A lone tryptophan, sitting on a strand, marks an otherwise helical site on this target, a type II toxin-antitoxin mRNA interferase toxin of the RelE/StbE family from Enterobacterales. The helical surface mixes aliphatic side chains with glutamates, and the binder is a 123-residue nanobody.

Target sequence: MQRVKWNETALSDLANIIDYLEQFSSTAGTRLLEKVVTVTESLSQFPLAHRSGRVKGTREIIVHSNYVVIYRVNHQHAEILRILHARQKYPPSEEEEPRTN

Starting nanobody: QLQLVETGGGLVKPGGSLRLSCVVSGFDVYINLMAWVRQAPGKELEWVSSINRVRRKIYYEDSVKGRFTISTDNAKNTLYLQMSSLKPEDTAVYYCARGTYGGSIKLEDFDHWGQGTQVTVSS

Co-folded model of the target and the binder:
Amino acid sequence: MQRVKWNETALSDLANIIDYLEQFSSTAGTRLLEKVVTVTESLSQFPLAHRSGRVKGTREIIVHSNYVVIYRVNHQHAEILRILHARQKYPPSEEEEPRTN
Amino acid sequence: QLQLVETGGGLVKPGGSLRLSCVVSGFDVYINLMAWVRQAPGKELEWVSSINRVRRKIYYEDSVKGRFTISTDNAKNTLYLQMSSLKPEDTAVYYCARGTYGGSIKLEDFDHWGQGTQVTVSS
């Protein structure tokens, strides 16, 4: 059994998505949360069941047609890295990268 | 597999403070609605406070506002209740509970409960 851990960025992603959806429908927010929890909890038994992700070393789960969970597997756990809307750019493009200097 | 374990109860004088902890295993406190519910001797269960971190919502029962603070520590998967300015009427068994994903604070919608920790406020 793999443990499932959420990193802070993924928790923030989820919170932002739920906040957005609940502006329109609490039912939509609730359904997404339930689906995300169900899918991510399944990683404790089947951590490698989902396709390889766009970023090397990651995997992706499509949730409810419009959202993608990005995760990776290591010796101790499946780590949830991001939750993105299907139309969000990932990884961020150089064109949209904020100035770092 | 799901487990909620409360600690930190005890005997305290009126005006004193206690911090209750609820260590959770089997699910994430950040994602679920988490609540503190209390039961005074011979009384019905009374909802005290709820937190839903993923929805960025915190709720308090009116009589505890300004005196109690609910919080979580995601790294330790732990729910807290900081109680201050304690009164004799705060004497109760305090339970940690998990609510629904929809965020309902109705007691019948809480599906998992700890065993409780006793808080006694008296001289």

All structures and outcomes here are computed by predicting and comparing interfaces, not measured. Numbering runs sequentially along each chain rather than following an antibody scheme. Mutations are always in the binder, and each trial is made on, and compared with, the best design so far, called the template.

Trial 1, G102V in CDR3, leaves the modelled interface about as good as before. Valine rests against target T30, which glycine only grazes, but binder R55 loses its hydrogen bond to T30 and binder Y101 leaves target V37. Gain and loss may cancel, and the template stays.

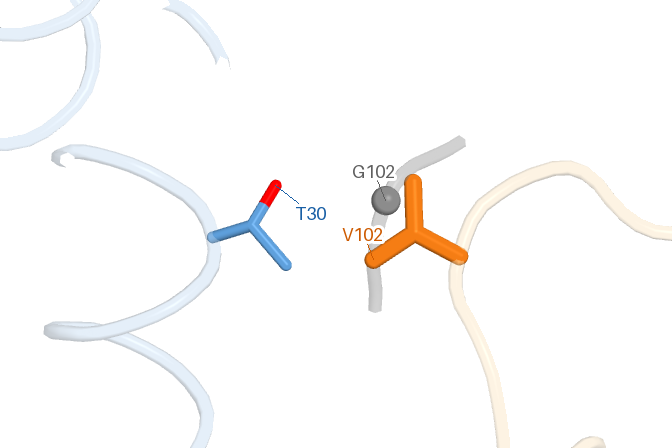
G102V beside target T30, with the old residue in gray, the new one in orange and target residues in blue. Each close-up shows one of several predicted models, with close polar atoms joined by dashes; the discussion ignores those that don't recur across predictions.

Trial 2 pairs Y101Q with G102D, and predicted binding is essentially unchanged. The tyrosine lies across target L33, E34 and V37, whereas neither replacement holds a steady contact. The contacts don't explain why this costs so little, and neither mutation is kept.

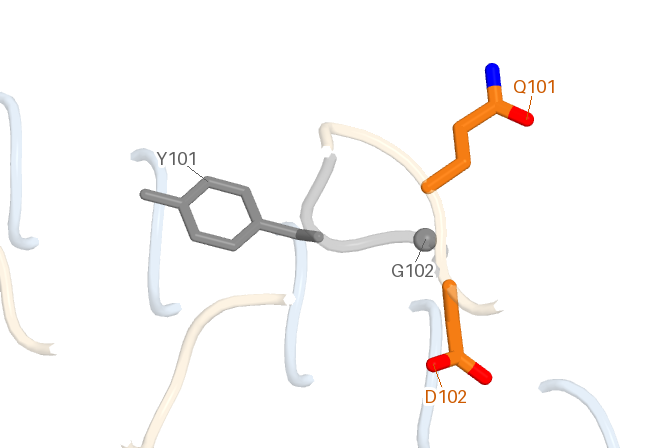
Y101Q and G102D, with the old binder laid onto the new pose and no target residue near enough to draw.

Trial 3, R55P in CDR2, is expected to be a far weaker binder. Arginine lies against target I18, forms a salt bridge with E22 and hydrogen-bonds to T30. Proline offers neither reach nor charge and may strain the loop, but the variant cannot be placed reliably on the target.

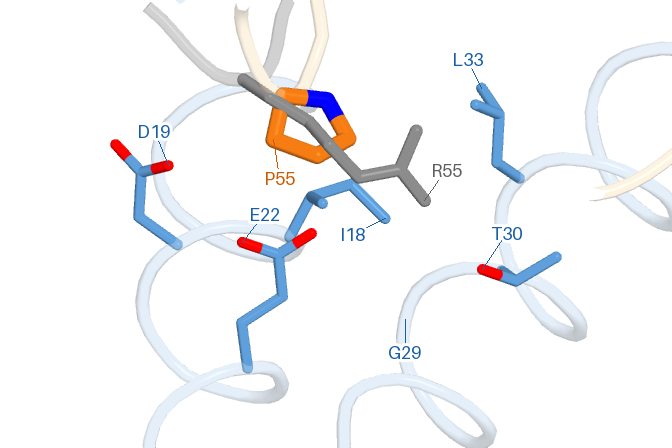
R55P among target I18, D19, E22, G29, T30 and L33.

With R55Y in trial 4, the modelled interface deteriorates. The binding arrangement is again uncertain, so one can only infer that a neutral ring substitutes poorly for a flexible, positive side chain beside target E22. R55 stays.

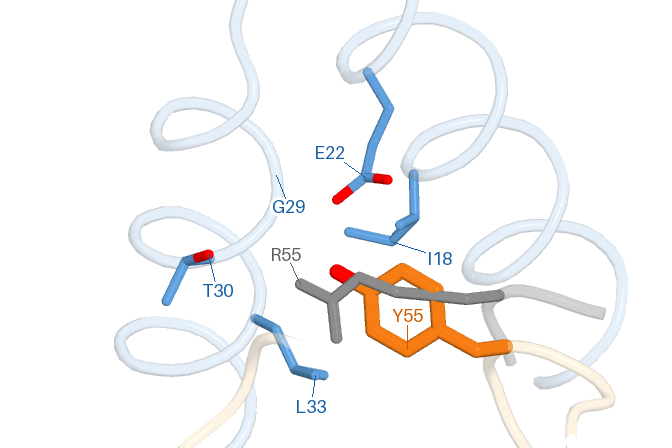
R55Y with target I18, E22, G29, T30 and L33.

Trial 5 combines Y30F in CDR1 with R56F in CDR2 and is expected to bind about as well as the template. F30 preserves the contact with target L11, while F56 gives up the hydrogen bond to target N16 without replacing it. That bond seems dispensable here, but the pair is not adopted.

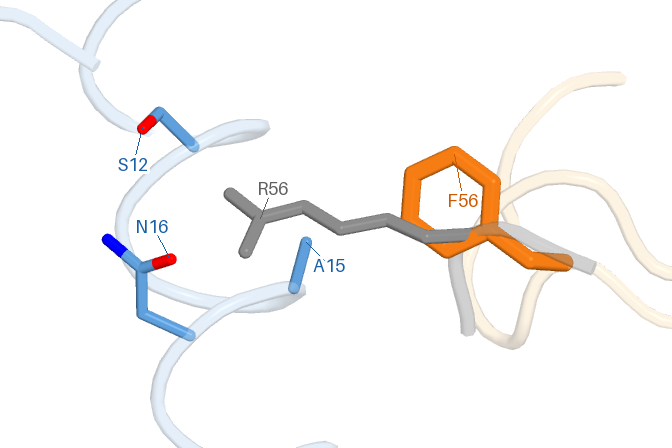
R56F near target S12, A15 and N16.

In trial 6, D28G in CDR1, the modelled interface improves. Aspartate only brushes target W6, glycine makes no lasting contact, and binder I31 comes off W6, so these changes don't explain the gain. Removing a negative charge near an acidic site, or freeing the backbone, might help. D28G joins the template.

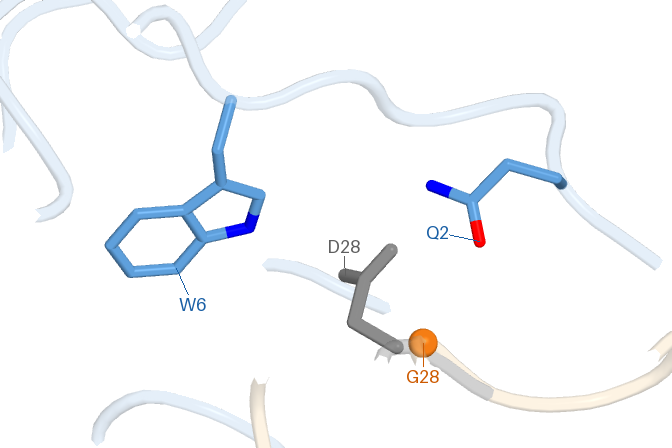
D28G near target Q2 and W6.

Trial 7 applies Y30F and G102V, and the modelled interface deteriorates sharply. In this template, binder Y30 both touches and hydrogen-bonds to target W6, while F30 retains only target L11. V102 finds no stable partner, and binder Y101 loses target L33 and V37, although binder I31 regains W6. Either mutation could be responsible, and both are dropped.

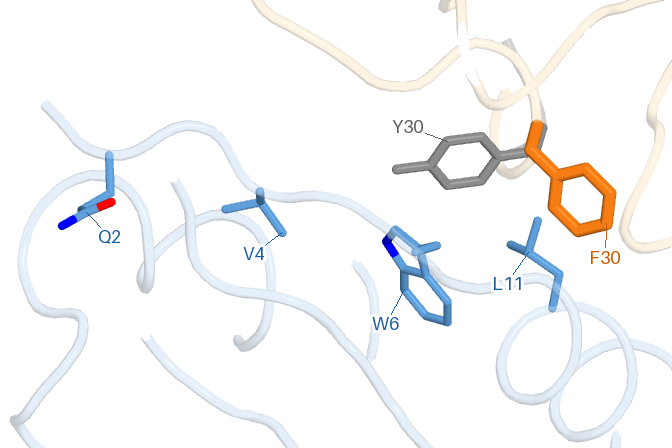
Y30F with target Q2, V4, W6 and L11.

A much weaker binder is expected from trial 8, R53D with R55L in CDR2. The template's salt bridges from R53 to target E8 and from R55 to target E22 disappear, and D53 may repel E8. Leucine settles against target I18, T30 and L33 as the nanobody shifts. Binder R56 trades target A15 and N16 for a salt bridge with D19, and binder R98 pairs with target E41, apparently without compensating.

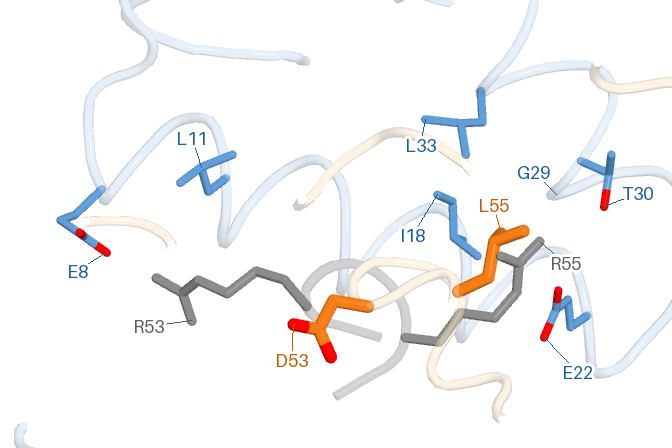
R53D and R55L with target E8, L11, I18, E22, T30 and L33.

Trial 9, Y30F with Y101T, is expected to be a weaker binder. F30 loses target W6, and T101 touches and hydrogen-bonds to target E34 but no longer covers L33 or V37. The nanobody repositions, and new contacts elsewhere, including a salt bridge from binder R56 to target D19, don't rescue it.

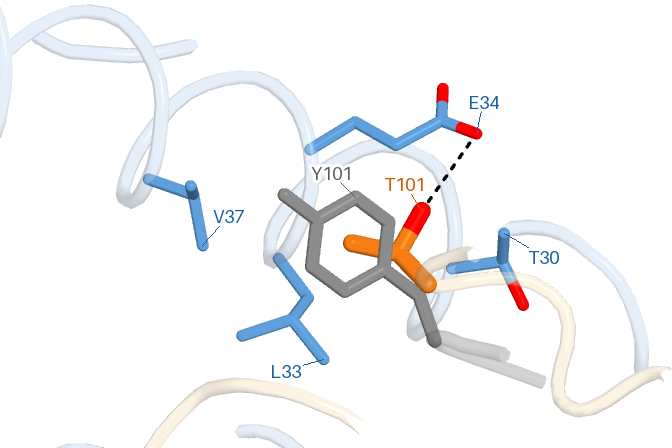
Y101T, from the paired mutations, with target T30, L33, E34 and V37.

Trial 10 makes Y101T alone, and the modelled interface deteriorates. Threonine keeps target E34 and V37 and adds a hydrogen bond to E34, but leaves L33 to binder R55. The ring's broader coverage probably suits this template better, though trial 2 shows that tyrosine is not always needed. Y101 stays.

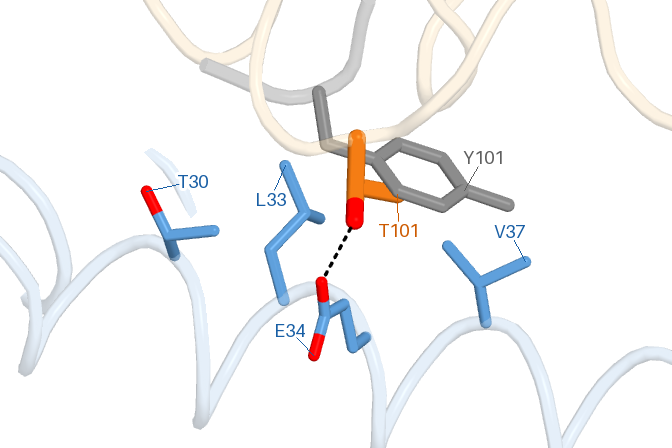
Y101T alone, with target T30, L33, E34 and V37.

Y30F and R55M, in trial 11, lower the predicted binding strength. Methionine fits against target I18 and L33 but loses arginine's polar links to E22 and T30, and F30 again lets go of target W6. Binder K57 and R98 pick up target E22 and E41, respectively. This fits a preference for charge at position 55, although the mutations aren't separated.

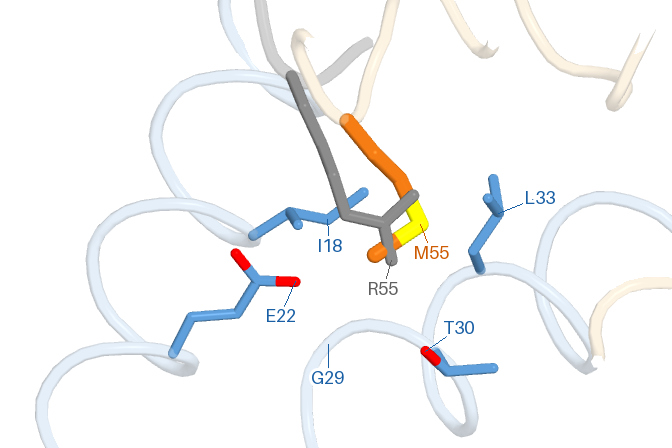
R55M with target I18, E22, G29, T30 and L33.

Trial 12, Y30F with V54I in CDR2, is expected to be a stronger binder. Valine contacts target L14, and the larger isoleucine reaches I18 as well. F30 keeps target L11 but loses W6, and binder R56 leaves target A15. Fuller coverage of the hydrophobic patch is a plausible cause, but V54I is never tested alone. Both mutations enter the template.

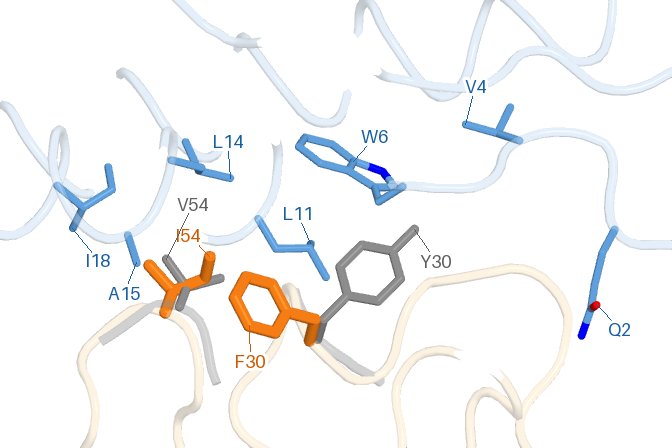
V54I and Y30F with target W6, L11, L14, A15 and I18.

Trial 13 puts T100K and G103T into CDR3, and the modelled interface deteriorates. Neither position engages the target consistently before or after, and binder R98 even gains a salt bridge with target E41. The contacts leave this loss unexplained, and the template stands.

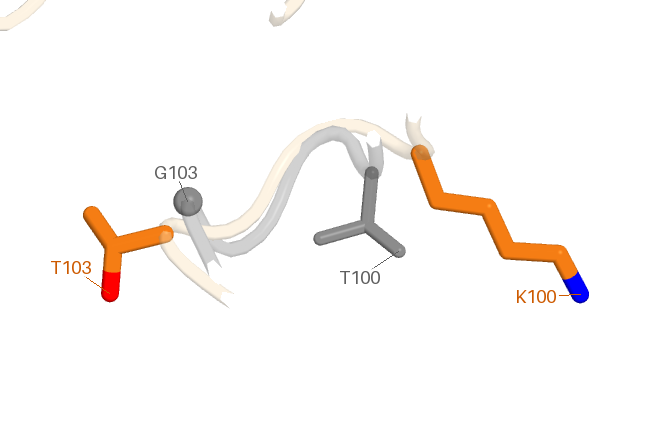
T100K and G103T, with no target residue close enough to draw.

With F30I in trial 14, the modelled interface improves. Both side chains sit against target L11, and binder R55 loses its hydrogen bond to target T30, so no added contact accounts for the gain. A compact, branched side chain may simply fit L11 better. I30 is carried forward.

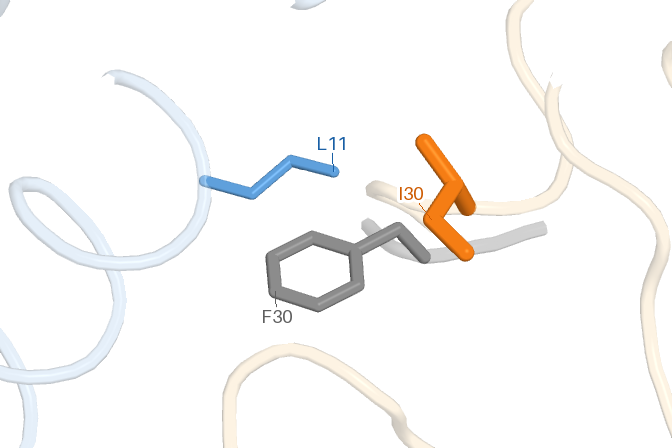
F30I beside target L11.

Trial 15, I30L with R53V, is expected to be a far weaker binder. Leucine still meets target L11, but valine cannot maintain the salt bridge to target E8, and the returning hydrogen bond from binder R55 to target T30 doesn't compensate. As in trial 8, losing R53 is a likely cause, though the accompanying mutation may contribute.

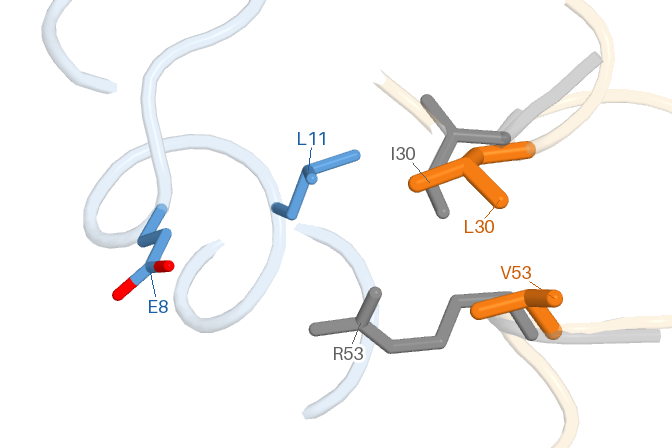
I30L and R53V with target E8 and L11.

Trial 16 tries G102V on the current template, and the modelled interface deteriorates greatly. Glycine's glancing contact with target T30 goes, and binder Y101 loses target E34 and V37, despite extra contacts from binder I54 and R55. Unlike in trial 1, valine gains no hold on T30, which may leave the disturbance to its neighbour uncompensated.

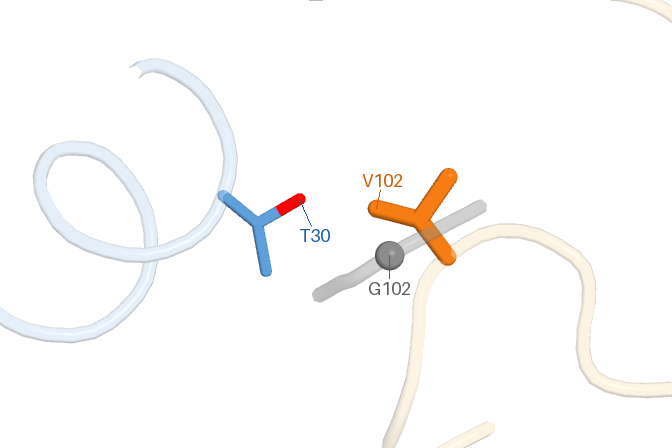
G102V near target T30.

In trial 17, F27N in CDR1 with G102T, weaker binding is predicted. Position 27 swaps a faint contact with target E41 for equally faint ones with V4 and W6, while T102, like glycine, only skims target T30. Binder framework residue N74 gains target L11. None of this clearly explains the decline, and neither mutation is kept.

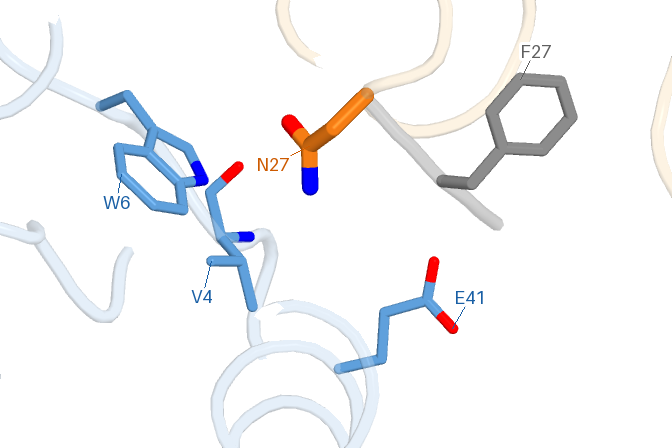
F27N with target V4, W6 and E41.

The best design overall comes from trial 14 and carries D28G, Y30I and V54I. It is expected to be a far stronger binder than the starting nanobody, though its interface is predicted with only moderate confidence.

Final nanobody: QLQLVETGGGLVKPGGSLRLSCVVSGFGVIINLMAWVRQAPGKELEWVSSINRIRRKIYYEDSVKGRFTISTDNAKNTLYLQMSSLKPEDTAVYYCARGTYGGSIKLEDFDHWGQGTQVTVSS

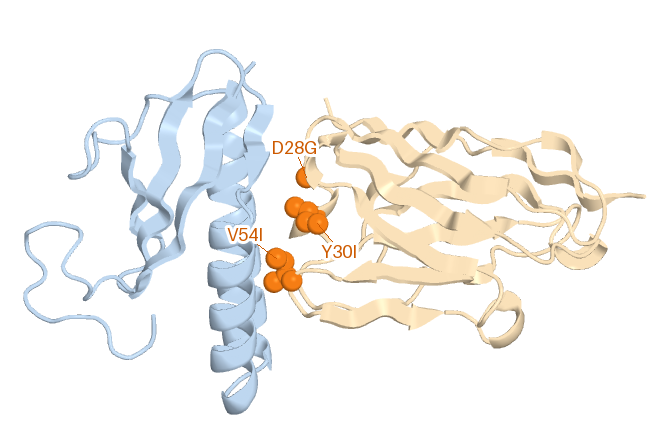
The whole final complex, with the target in pale blue, the binder in pale orange and side chains that differ from the start as orange spheres.

For this target, the predictions favor aliphatic packing supported by positive charges. On the binder, that means I30 against target L11, I31 against W6 and V37, and I54 across L14 and I18, with arginines at 53 and 55 paired to target E8 and E22. Binder Y101 covers target E34 and V37 and is preferred to threonine. Binder N74 hydrogen-bonds to the backbone of target W6, and binder R56 to target N16, though the latter bond looks less important.

The predictions also favor glycine over aspartate at binder position 28, and keeping glycine at 102. They argue against replacing R53 or R55, even with hydrophobic residues, and against adding bulk at 100, 102 and 103 in CDR3, where a mutation tolerated in one template can be costly in another.